Nanobody replacements against an archaeal ArsR-type protein

A helix-borne phenylalanine, with a glutamate beside it, marks the site on the target, an archaeal HTH arsR-type domain-containing protein. All structures and binding effects here are computed rather than measured, and may be mistaken.

Target sequence: MAIIGSAKKELLEAIGREPSHGYELSERVGISKSSVYDHLGDLFESDLVKFKKRGRRKVYELTDKGEKLLEALE

Starting nanobody: QVQLVESGGGLVQAGGSLRLSCAASGSSSIKYITGWYRQAPGKQRELVAAISSRGTTQYADSVKGRFTLSRDNAKNTVYLQMNSLKPEDTAVYYCNVDFNDDYWGQGTQVTVSS

A model of the two together, with the target as the first chain:
Amino acid sequence: MAIIGSAKKELLEAIGREPSHGYELSERVGISKSSVYDHLGDLFESDLVKFKKRGRRKVYELTDKGEKLLEALE
Amino acid sequence: QVQLVESGGGLVQAGGSLRLSCAASGSSSIKYITGWYRQAPGKQRELVAAISSRGTTQYADSVKGRFTLSRDNAKNTVYLQMNSLKPEDTAVYYCNVDFNDDYWGQGTQVTVSS
């Protein structure tokens, strides 16, 4: 079972609700934009999120692994 | 903001190779996820590949196995090695970090002739 910090868990939950841009995540989770992008880098490294472009926006979505991890944490 | 400059495009025959470079200017390192995107005439700009600060990569299905993304942190540069090029890869290629919103460079043209 992977150990995940509170901010990263909140980000995974927010992204799981809908694909999200980092600025949106900053507001919804209540942490700085710089911290959001640092965490997103770590989540990307762990194959928990994938990076995509939807229209004009750069967004993050959960991978299959990210979805399973979030389910396990509920 | 991080300013990025694309280079390395050109004209190549199908099956050929090109290496694109994405260099950061200024004193900031590329600590954010850097993506390569491409835009063919009349089409939307699409993500081709992305790389994290530690070198973890993600590729679009259309380029998996043919394109390799790498980085040189000492030079603040990300490289896209494009092998087995197809006419469908013809596009203007752009790099950008996920932190930048709407700041795009001029891009670098890649043209693959049959």

Numbering is sequential along each chain, not an antibody scheme, and residues are the nanobody's unless marked "target". Initially, CDR2 meets target Phe44 and Glu45, while CDR3 reaches target Tyr37, Lys58 and Tyr60. Each mutant is made from and compared with the working design, the best so far. Replacements carry forward only where stated.

1. Q: What does p.Ser52Gly do in CDR2? A: Predicted affinity increases greatly, and this becomes the working design. Ser52 rests against target Phe44 and Glu45 and hydrogen-bonds to the glutamate, whereas glycine hardly reaches either. In exchange, Ser53 and Thr56 gain backbone-mediated hydrogen bonds with target Glu45. Removing the side chain probably lets the loop settle around that residue.

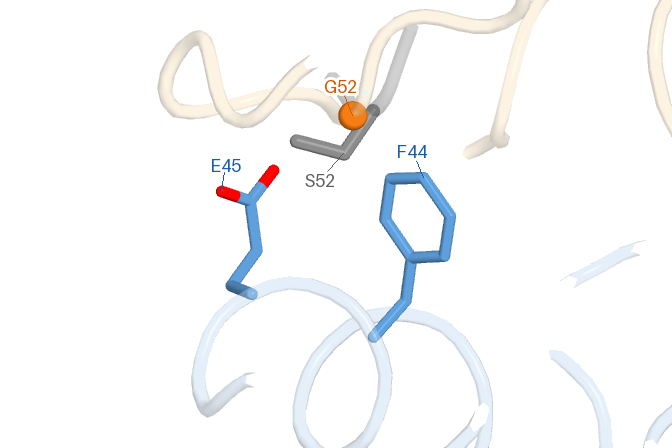
Position 52 in p.Ser52Gly, with the old side chain gray, the replacement orange, and target Phe44 and Glu45 blue. Throughout, dashed lines are the polar contacts of just the one model drawn; a bond that most other predictions lack is treated as absent in the text.

2. Q: How does p.Ser29Ala + p.Phe99Thr + p.Asn100Glu fare, in CDR1 and CDR3? A: Predicted affinity decreases. Position 29 has no lasting contact either way. Phe99 lies against target Lys33 and Tyr37, but threonine only grazes the tyrosine. Glu100 takes over that packing, and its backbone bond moves from target Lys58 to target Tyr23. CDR3 seems to shift unfavorably, though no single replacement can be blamed.

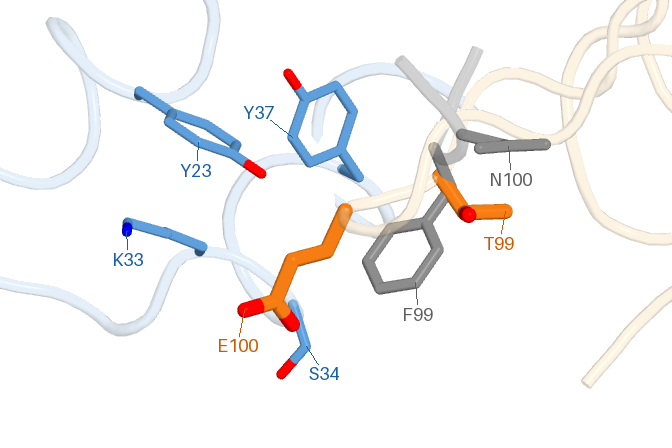
Replacements p.Phe99Thr + p.Asn100Glu near target Tyr23, Lys33 and Tyr37, with the old binder overlaid on the new pose.

3. Q: What follows from p.Ile33Ser + p.Ser53Val + p.Asp101Tyr, one in each CDR? A: Predicted affinity decreases sharply, and no reliable binding arrangement emerges. In the working design, Ile33 contacts target Gly41 and Phe44, the Ser53 backbone bonds to target Glu45, and Asp101 hydrogen-bonds to target His21. Disturbing any of these could contribute.

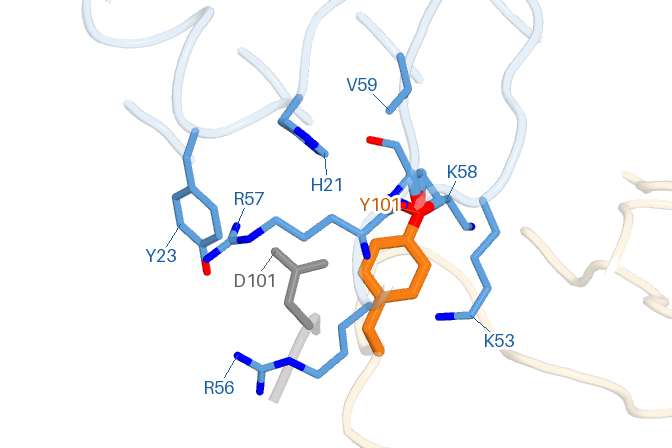
Replacement p.Asp101Tyr near target His21, Tyr23 and Lys58.

4. Q: What about p.Asn96Glu alone, in CDR3? A: There is a large decrease in predicted affinity. Asn96 only brushes target Lys58, while glutamate forms a salt bridge with it, as Asp98 now does too. However, Val97 loses its backbone bond to that lysine, and Gln58 and Asp98 stop packing against target Phe51. The new charge pairs apparently cost more than they return.

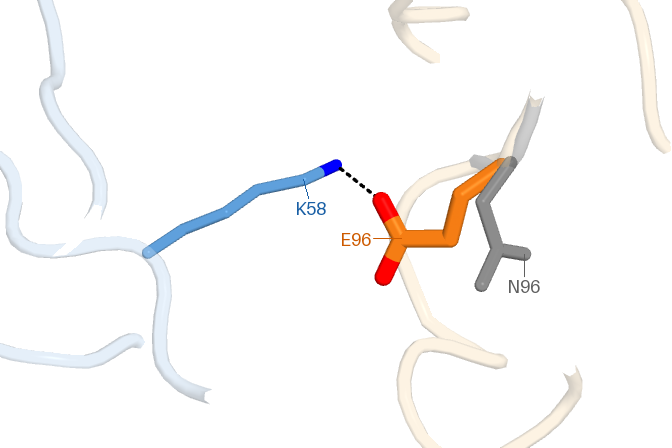
Replacement p.Asn96Glu beside target Lys58.

5. Q: How does p.Ile30Asp + p.Arg54Gly + p.Asn100Glu fare, across the three CDRs? A: Predicted affinity increases, and all three enter the working design. Gly54 gives up arginine's salt bridge to target Asp42 and its packing against target Glu45, but keeps the backbone bond to the latter. Lys31 now pairs with target Asp42 and contacts target Asp38. Position 30 still makes no stable contact, and Glu100 retains the backbone bond to target Lys58. Lysine may be standing in for arginine, but the individual contributions are unresolved.

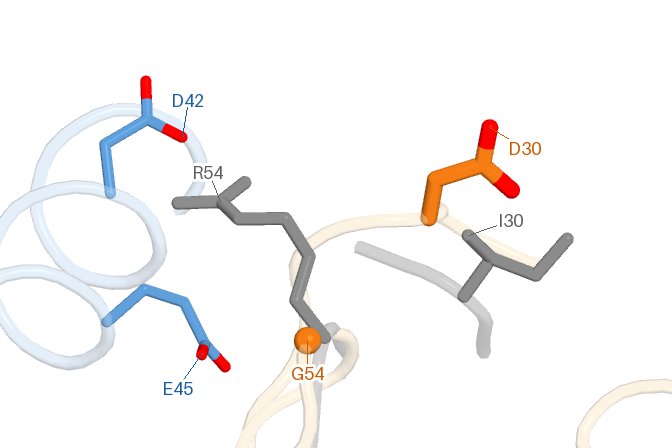
Replacements p.Ile30Asp + p.Arg54Gly with target Asp42 and Glu45.

6. Q: What happens with p.Ser29Tyr + p.Gly54Phe + p.Asn96Leu? A: Predicted affinity decreases steeply, and the nanobody cannot be placed with confidence. Beforehand, Ser29 hydrogen-bonds to target Asp38, the Gly54 backbone bonds to target Glu45, and Asn96 skims target Lys58. Bulkier, more hydrophobic side chains may fit these charged surroundings poorly.

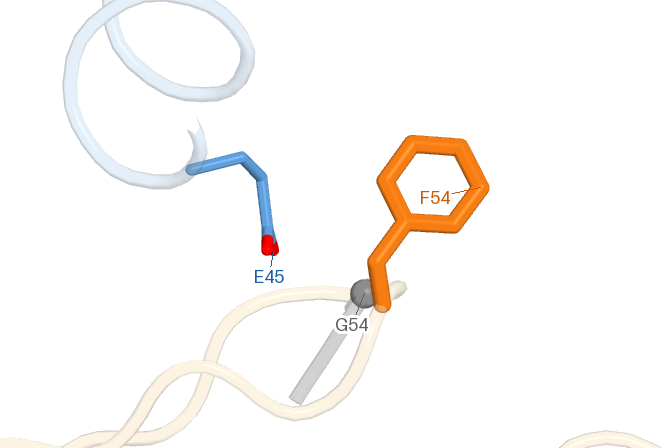
Replacement p.Gly54Phe beside target Glu45.

7. Q: What does restoring starting residues with p.Gly52Ser + p.Gly54Arg + p.Glu100Asn do? A: It greatly decreases predicted affinity. Ser52 regains its hydrogen bond to target Glu45 and Arg54 its salt bridge to target Asp42, while position 100 keeps its backbone bond. Yet Ser53 and Thr56 lose their backbone bonds to target Glu45. This mirrors mutant 1 and suggests that loop fit outweighs the recovered contacts.

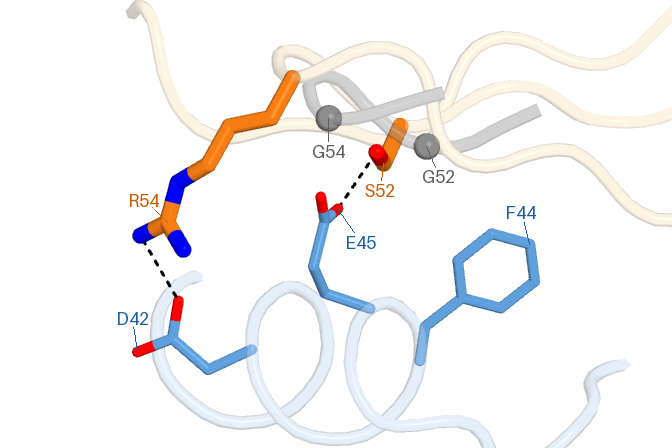
Replacements p.Gly52Ser + p.Gly54Arg with target Asp42, Phe44 and Glu45.

8. Q: What comes of p.Ile51Val + p.Thr56Val + p.Asp101Gln, in CDR2 and CDR3? A: Predicted affinity decreases markedly, with no dependable model of the complex. Ile51 only grazes target Phe44, but Thr56 packs against it and hydrogen-bonds to target Glu45. Valine has threonine's shape without its hydroxyl, a plausible cost. The bond from Asp101 to target His21 may also suffer.

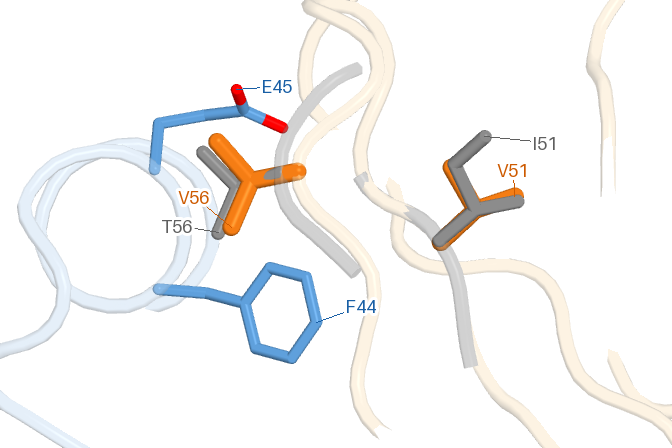
Replacements p.Ile51Val + p.Thr56Val with target Phe44 and Glu45.

9. Q: And p.Ile51Val + p.Gly52Arg + p.Thr56Ala, all in CDR2? A: The decrease in predicted affinity is large, and the binding geometry is uncertain. Arginine may crowd target Phe44 and Glu45 where glycine leaves room, and alanine lacks the hydroxyl that Thr56 offers the glutamate.

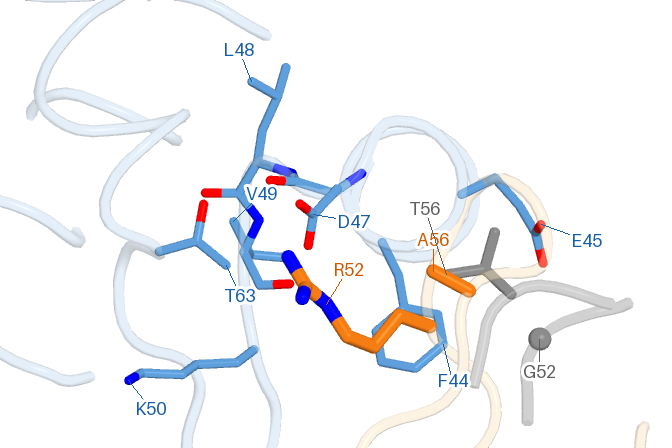
Replacements p.Gly52Arg + p.Thr56Ala, overlaid on the working design's pose, near target Phe44, Glu45 and Asp47.

10. Q: How does p.Ser29Asn + p.Gly54Leu + p.Asp98Gly compare? A: Predicted affinity decreases greatly. Leu54 adds packing against target Glu45, but Asn29 loses the bond to target Asp38. In CDR3, Asp98 contacts target Tyr37 and Phe51 and hydrogen-bonds to target Tyr60. Glycine instead makes a backbone bond to target Lys58, while Val97 and Glu100 lose theirs, suggesting that the loop slips.

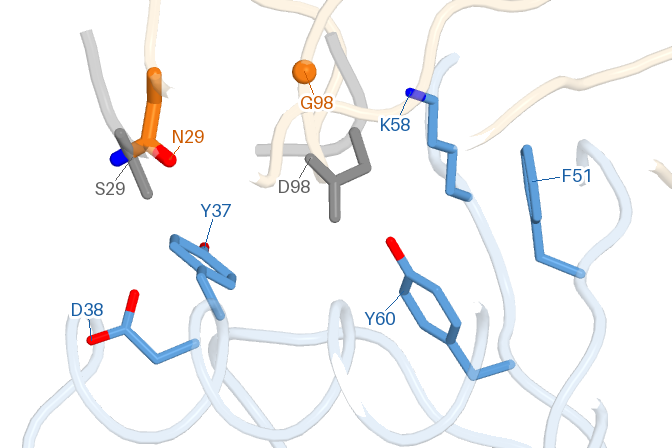
Replacements p.Ser29Asn + p.Asp98Gly with target Tyr37, Asp38, Phe51 and Tyr60.

11. Q: What is the effect of p.Ser29Ala + p.Asp98Asn + p.Glu100Tyr? A: A steep decrease in predicted affinity follows. Ala29 loses the bond to target Asp38, and Tyr100 the backbone bond to target Lys58. Asn98 still meets target Tyr37 but leaves target Phe51 and Tyr60. Aspartate's charge may matter here, although this mutant does not isolate it.

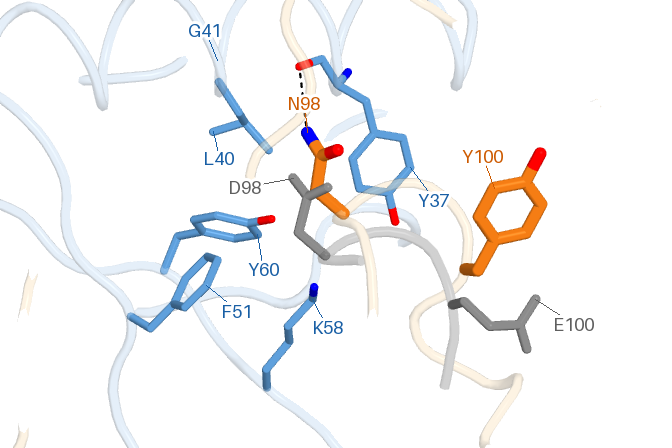
Replacements p.Asp98Asn + p.Glu100Tyr with target Tyr37, Phe51, Lys58 and Tyr60.

12. Q: What does p.Asn96Glu + p.Asp98Ile + p.Asp102Tyr do within CDR3? A: Predicted affinity decreases sharply, and no convincing placement is found. Isoleucine cannot reproduce the hydrogen bond from Asp98 to target Tyr60, nor tyrosine the salt bridge from Asp102 to target Arg56. Glu96 is already unfavorable alone in mutant 4, so the cost of the others is unclear.

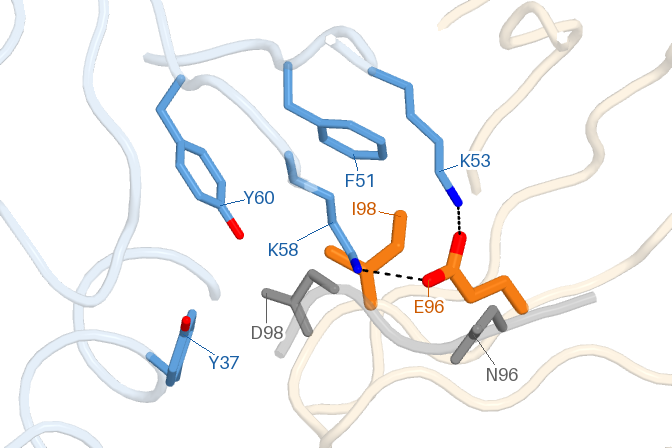
Replacements p.Asn96Glu + p.Asp98Ile near target Phe51, Lys58 and Tyr60.

13. Q: What does adding one methyl group with p.Gly52Ala do? A: It decreases predicted affinity. Alanine packs against target Phe44 and Glu45, which glycine scarcely reaches. However, Ser53 loses its backbone bond to that glutamate, and Thr56 its bond to the glutamate's backbone. Even a methyl seems to prop the loop away.

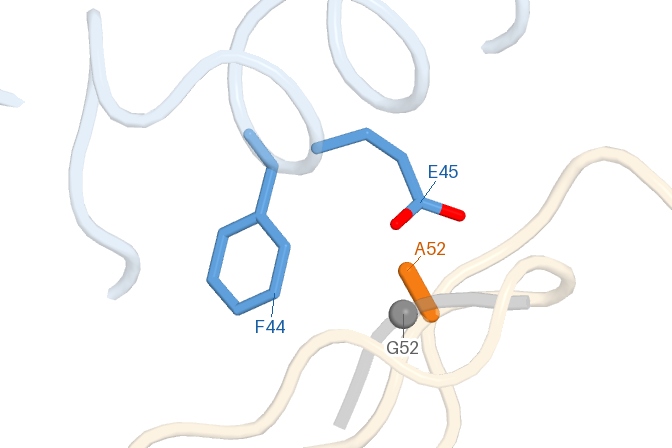
Replacement p.Gly52Ala with target Phe44 and Glu45.

14. Q: How does p.Gly52Arg fare alone? A: Predicted affinity decreases greatly, leaving no trustworthy pose. Although arginine could in principle pair with target Glu45, the space beside Gly52 is probably too tight for it.

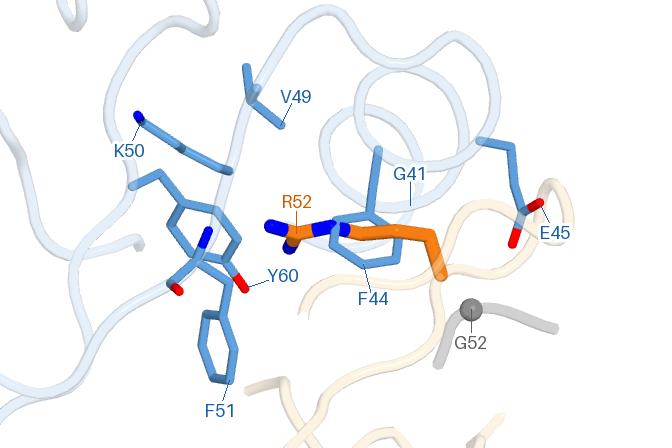
Replacement p.Gly52Arg, overlaid on the working design's pose, near target Phe44, Glu45 and Phe51.

15. Q: What about an aromatic ring, p.Gly52Tyr? A: Again predicted affinity decreases steeply, and the complex is poorly defined. Tyrosine might stack on target Phe44 given room, but crowding is the likelier effect, consistent with the other residues tried here.

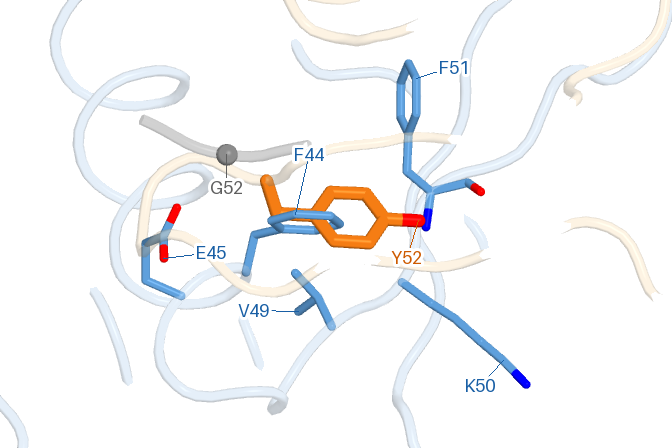
Replacement p.Gly52Tyr, overlaid on the working design's pose, near target Phe44, Glu45 and Lys50.

16. Q: What happens with p.Ile33Ala in CDR1? A: Predicted affinity shows a large decrease, with no reliable placement. Ile33 lies against target Phe44 and Phe51. Alanine is probably too short to cover this hydrophobic patch.

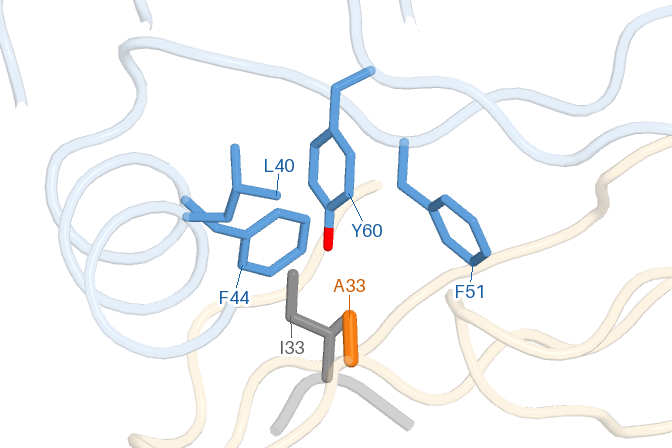
Replacement p.Ile33Ala with target Leu40, Phe44, Phe51 and Tyr60.

17. Q: How does p.Lys31Arg + p.Thr56Arg + p.Phe99Gly fare, one in each CDR? A: Predicted affinity decreases sharply. The salt bridge at position 31 moves from target Asp42 to target Asp38. Arg56 gains one with target Asp47 but, of threonine's hydrogen bonds to target Glu45, keeps only the one from its own backbone. Gly99 largely loses contact with target Tyr37, and Val97 and Glu100 lose their backbone bonds to target Lys58. Added charge pairs again appear not to compensate.

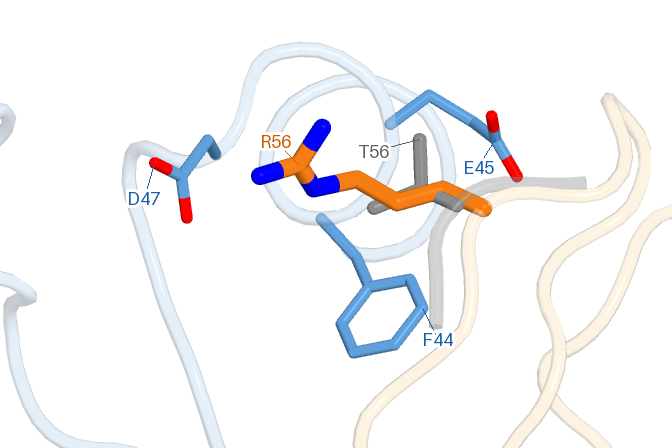
Replacement p.Thr56Arg with target Phe44, Glu45 and Asp47.

The best design overall is mutant 5, carrying p.Ile30Asp + p.Ser52Gly + p.Arg54Gly + p.Asn100Glu. Its predicted affinity is far above that of the start, and its interface is modelled with moderate confidence.

Final nanobody: QVQLVESGGGLVQAGGSLRLSCAASGSSSDKYITGWYRQAPGKQRELVAAIGSGGTTQYADSVKGRFTLSRDNAKNTVYLQMNSLKPEDTAVYYCNVDFEDDYWGQGTQVTVSS

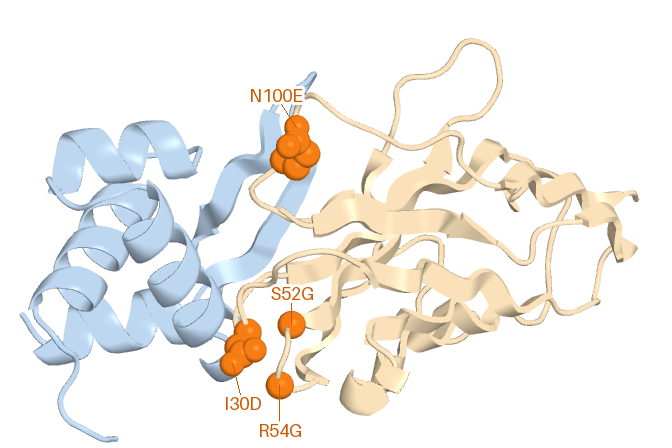
The final complex, with the target pale blue, the nanobody pale orange, and side chains that differ from the start as orange spheres.

Against this target, the predictions most clearly favor glycine at 52, which appears to let CDR2 hydrogen-bond around target Glu45, and a sizeable hydrophobic side chain such as isoleucine at 33, over target Phe44 and Phe51.

With less certainty, because the evidence comes from combined replacements, they favor threonine's hydroxyl at 56, glycine at 54, aspartate at 98 facing target Tyr60, and an aromatic ring at 99 against target Tyr37. Ser29 and Lys31 supply polar partners for target Asp38 and Asp42, as Asp101 and Asp102 do for target His21 and Arg56.

The predictions disfavor any side chain tried at 52, shortening Ile33, and glutamate at 96. More generally, they argue against new salt bridges that come at the expense of backbone hydrogen bonds to target Glu45 or Lys58.